Minibinder variants against the Arp2/3 complex 41 kDa subunit

The target was the 41 kDa subunit of the Arp2/3 complex, which nucleates branched actin filaments.

Target sequence, possibly a single domain: MEYNLGDNPVTSHSWNANRTQIAVIPNSNEVQIYKYEPNLSDWTLLDNLDQHGLLVTGIDWAPNTNRIVTCSADRNAYVWTIDDKGKWKPTLVLLRISRAATCVKWSPNEKKFAVGSGAQLISVCYFEVENDWWVSKHIKKPIRSTVTALDWHPNNMVLATGTADFRVRLFNVHMKEVDQCQKVKTEWDTDDTSVPNLVAEFTNSSRGGKFIHFTQI

Starting binder, 63 residues in three helices: SSPYDIFDKILKKYKGKKEKEALEEMYLEINKLISEAEAAGYDLAELFKSLDEVAFLIDEASR

The site on the target combined strand residues, including R75, N76, L92 and W133, with loop residues such as D74, L94, R96 and S98. All structures and binding outcomes here were computed rather than measured. Each variant was made from the template, meaning the best binder so far.

The first variant combined K20->E and I34->T in helix 2. K20 had grazed target D132 and W133, while I34 lay against target R75. The pair was expected to reduce affinity greatly, and no reliable bound structure emerged. Placing an acid near target D132 or shrinking the cover over R75 could have contributed.

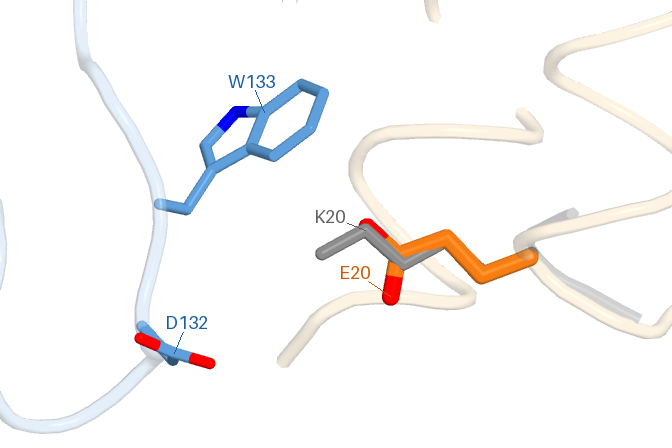
K20->E laid onto the earlier pose near target D132 and W133, with the old side chain gray, the new one orange and target residues blue. Dashes in these pictures mark polar contacts in a single prediction; some don't hold up in repeat predictions, and the text doesn't count them.

S62->A changed a serine at the end of helix 3 that rested on target W133. Predicted affinity was about unchanged, and the template stayed. Alanine kept the contact, suggesting that the hydroxyl was dispensable, while binder F48 lost contact with target R75.

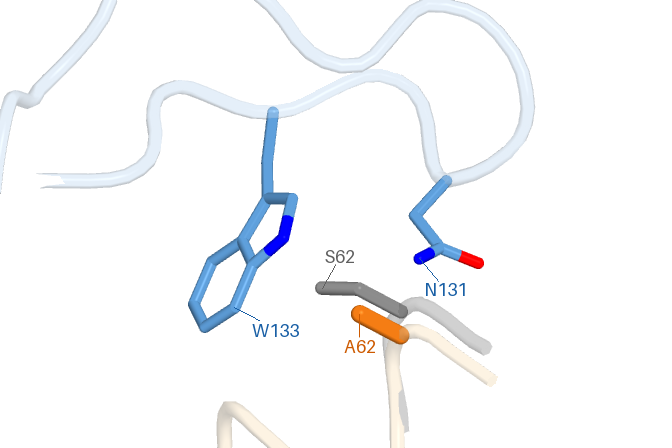
S62->A beside target N131 and W133.

Y27->L came with R63->H. Y27, in helix 2, had leaned on target L94, and the terminal R63 had only brushed target N131. This variant was expected to reduce affinity sharply and could not be placed with confidence. Loss of the aromatic ring seemed the likelier cause, though the mutations were not separated.

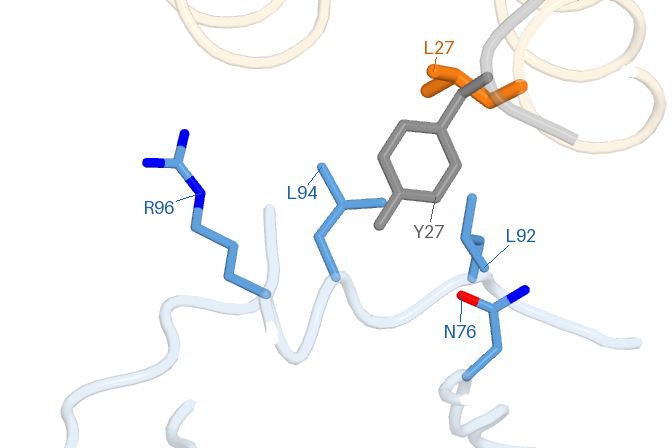
Y27->L laid onto the earlier pose among target N76, L92, L94 and R96.

Y27->N alone replaced the same tyrosine against target L94. A large reduction in affinity was expected, and the binding geometry became uncertain. A short polar amide probably could not cover the leucine as the ring had.

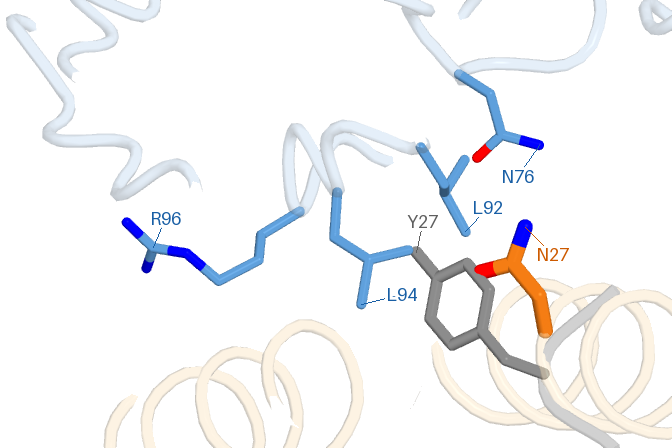
Y27->N with target N76, L92, L94 and R96.

N31->Y and S35->W altered successive turns of helix 2. N31 had hydrogen-bonded to the backbone of target D74 and, through both side chain and backbone, to target R75, which also bonded to binder S35. Together they were expected to reduce affinity greatly. No dependable pose remained, plausibly because two bulky rings could not fit where small polar groups had bonded.

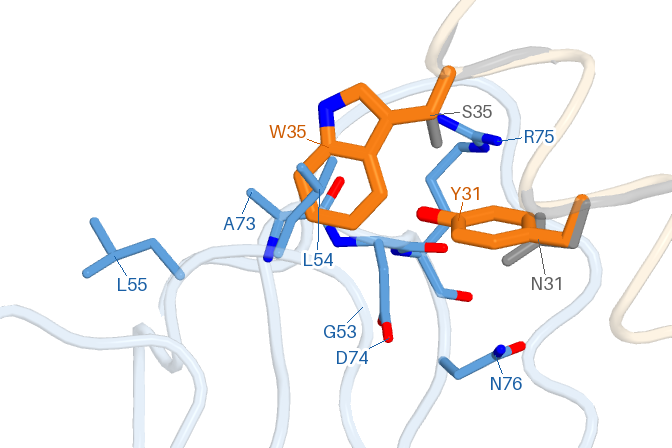
N31->Y and S35->W laid onto the earlier pose near target L54, D74, R75 and N76.

The next variant carried Y27->V and F48->D. Y27 had contacted target L94, and F48, in helix 3, had covered target R75 and S98. The combination was expected to reduce affinity, and its placement was unresolved. Removing an aromatic ring from each contacting helix likely cost too much packing.

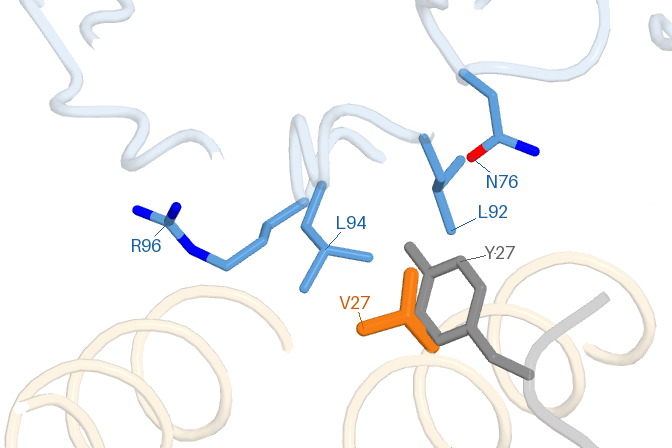
Y27->V near target N76, L92, L94 and R96.

F7->L changed a helix 1 residue with no consistent target contact. It was expected to enhance affinity, and this variant became the template. Leucine made no consistent contact either, so the interface did not explain the gain.

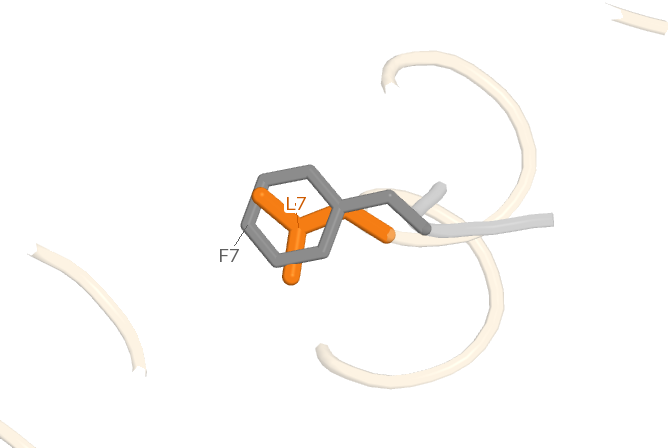
F7->L, with no target residue close enough to be drawn.

S35->E and S62->L replaced the serines that bonded to target R75 and touched target W133, respectively. Affinity was expected to be much reduced, and no convincing complex was modelled. Although glutamate can pair with arginine, it may have been too long here, or leucine may have crowded the tryptophan.

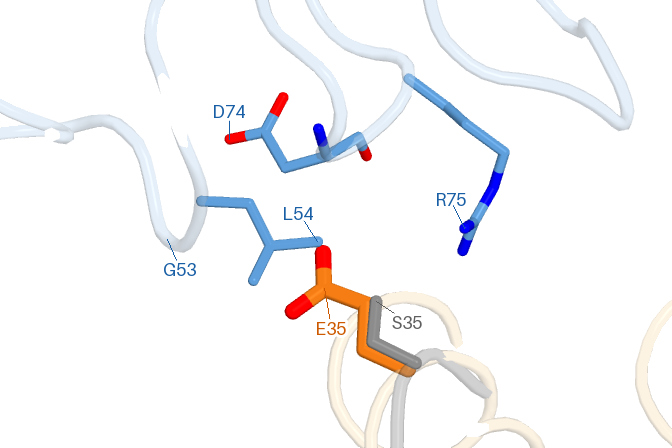
S35->E near target G53, L54, D74 and R75.

E24->I was paired with S62->A. E24, in helix 2, had lain against target L92, and S62 against target W133. The pair was expected to enhance affinity, and both were carried forward. I24 and A62 each touched target W133. Binder K20 traded a hydrogen bond to the target D132 backbone for packing on W133, binder D59 traded packing on W133 for a salt bridge to target R96, and binder I34 left target R75. Since S62->A had been neutral on the earlier template, the hydrophobic isoleucine probably mattered more, though it was never tried alone.

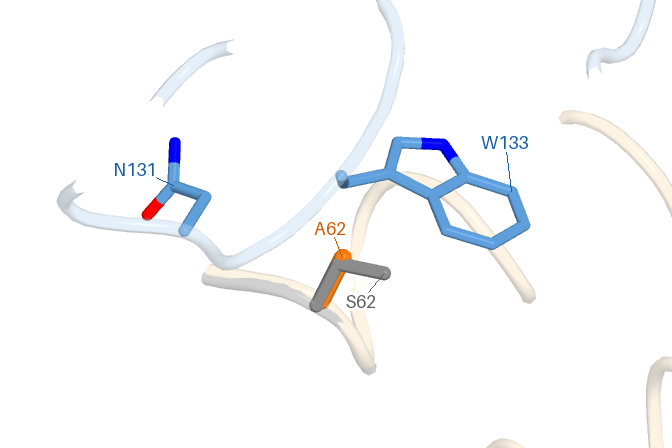
S62->A next to target N131 and W133.

K20->Y and S35->Q followed. K20 now rested on target W133, while S35 touched target L54 and bonded to target R75. This variant was expected to reduce affinity severely and had no trustworthy pose. Every enlargement of binder S35 had fared this way, suggesting limited room, but each had come with a second mutation.

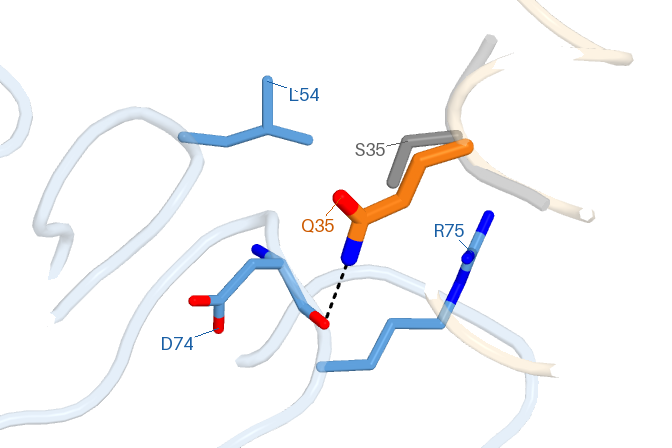
S35->Q beside target L54, D74 and R75.

E38->W replaced the helix 2 glutamate that formed a salt bridge with target R75. It was expected to reduce affinity. Tryptophan settled against target S98 and R99, but that packing apparently did not repay the lost charge pair.

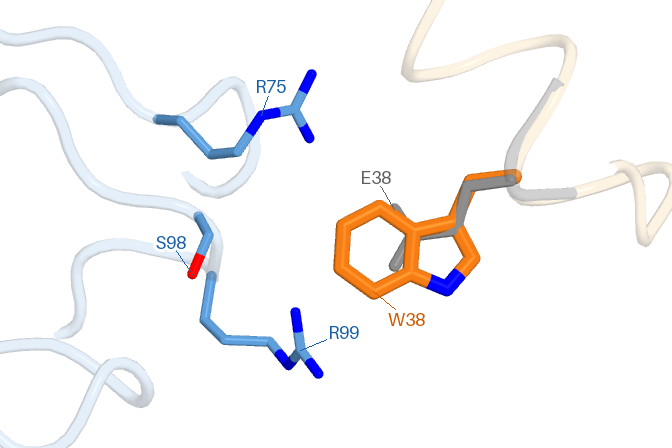
E38->W with target R75, S98 and R99.

F48->M exchanged the ring lying on target R75 and S98 for a flexible chain. Reduced affinity was expected. Methionine retained only the S98 contact, suggesting that a broad, flat ring was better suited to reaching the arginine as well.

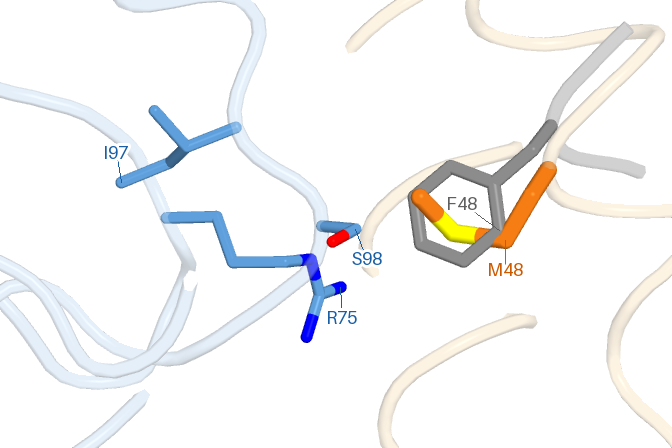
F48->M near target R75, I97 and S98.

I58->Q and D59->Y changed neighbours in helix 3. I58 had touched target L94 and W133, while D59 had a salt bridge to target R96 and a hydrogen bond to W133. The pair was expected to reduce affinity greatly. Q58 kept only target L94, and Y59 lay on target W133 with neither polar link. Those losses probably outweighed two restored contacts, binder K20 with the target D132 backbone and binder I34 with target R75.

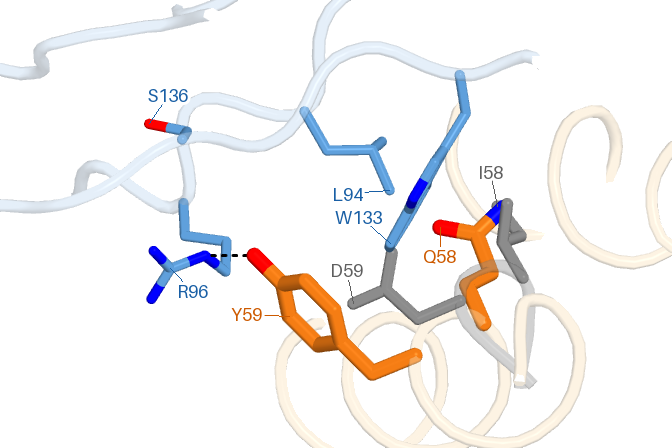
I58->Q and D59->Y among target L94, R96, W133 and S136.

F56->D replaced a helix 3 phenylalanine that had no persistent target contact. It was expected to enhance affinity greatly and entered the template. D56 formed a salt bridge with target R96, joining binder D59. The backbone of binder A55 also bonded to that arginine, and binder I24 and Y27 gained contact with target L92. A second carboxylate likely steadied the arginine and helped both helices seat.

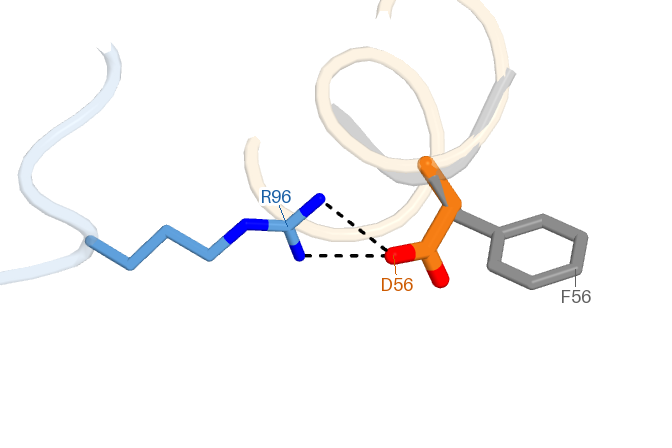
F56->D beside target R96.

Y27->W enlarged the tyrosine, which by then hydrogen-bonded to target N76 and lay across target L92 and L94. The mutation was expected to reduce affinity. Tryptophan touched target N76 and L94 without the hydrogen bond, and both it and binder I24 lost target L92. An aromatic ring alone seemed insufficient without tyrosine's shape and hydroxyl.

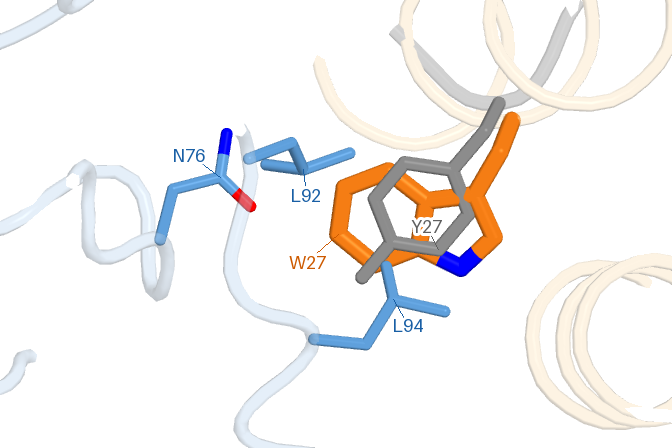
Y27->W with target N76, L92 and L94.

The best design carried F7->L, E24->I, F56->D and S62->A. Together these were expected to enhance affinity greatly over the start, and the interface was predicted with confidence.

Final binder sequence: SSPYDILDKILKKYKGKKEKEALIEMYLEINKLISEAEAAGYDLAELFKSLDEVADLIDEAAR

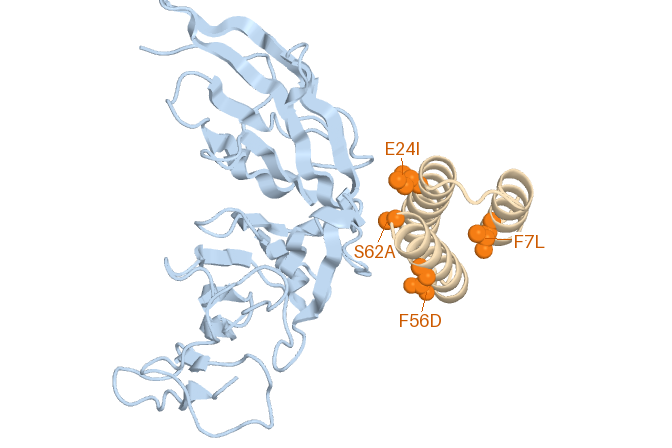
The final complex, with the target pale blue, the binder pale orange and side chains that differ from the start as orange spheres.

The predictions favored a binder that engaged both target arginines, R75 and R96, and covered the nearby hydrophobic surface. Target R75 was best served by small hydrogen-bonding residues at binder N31 and S35, an acid at E38 and a ring at F48. Target R96 favored two acids, binder D56 and D59. Target L92, L94 and W133 suited aliphatic side chains at binder I24 and I58, with binder Y27 spanning the leucines and bonding to target N76. Serine or alanine sufficed at binder position 62, and leucine was preferred to phenylalanine at position 7, away from the interface. The predictions disfavored every replacement tried for binder Y27, E38 and F48 and, on evidence from paired mutations only, larger residues at positions 31 and 35 or the loss of I58 and D59.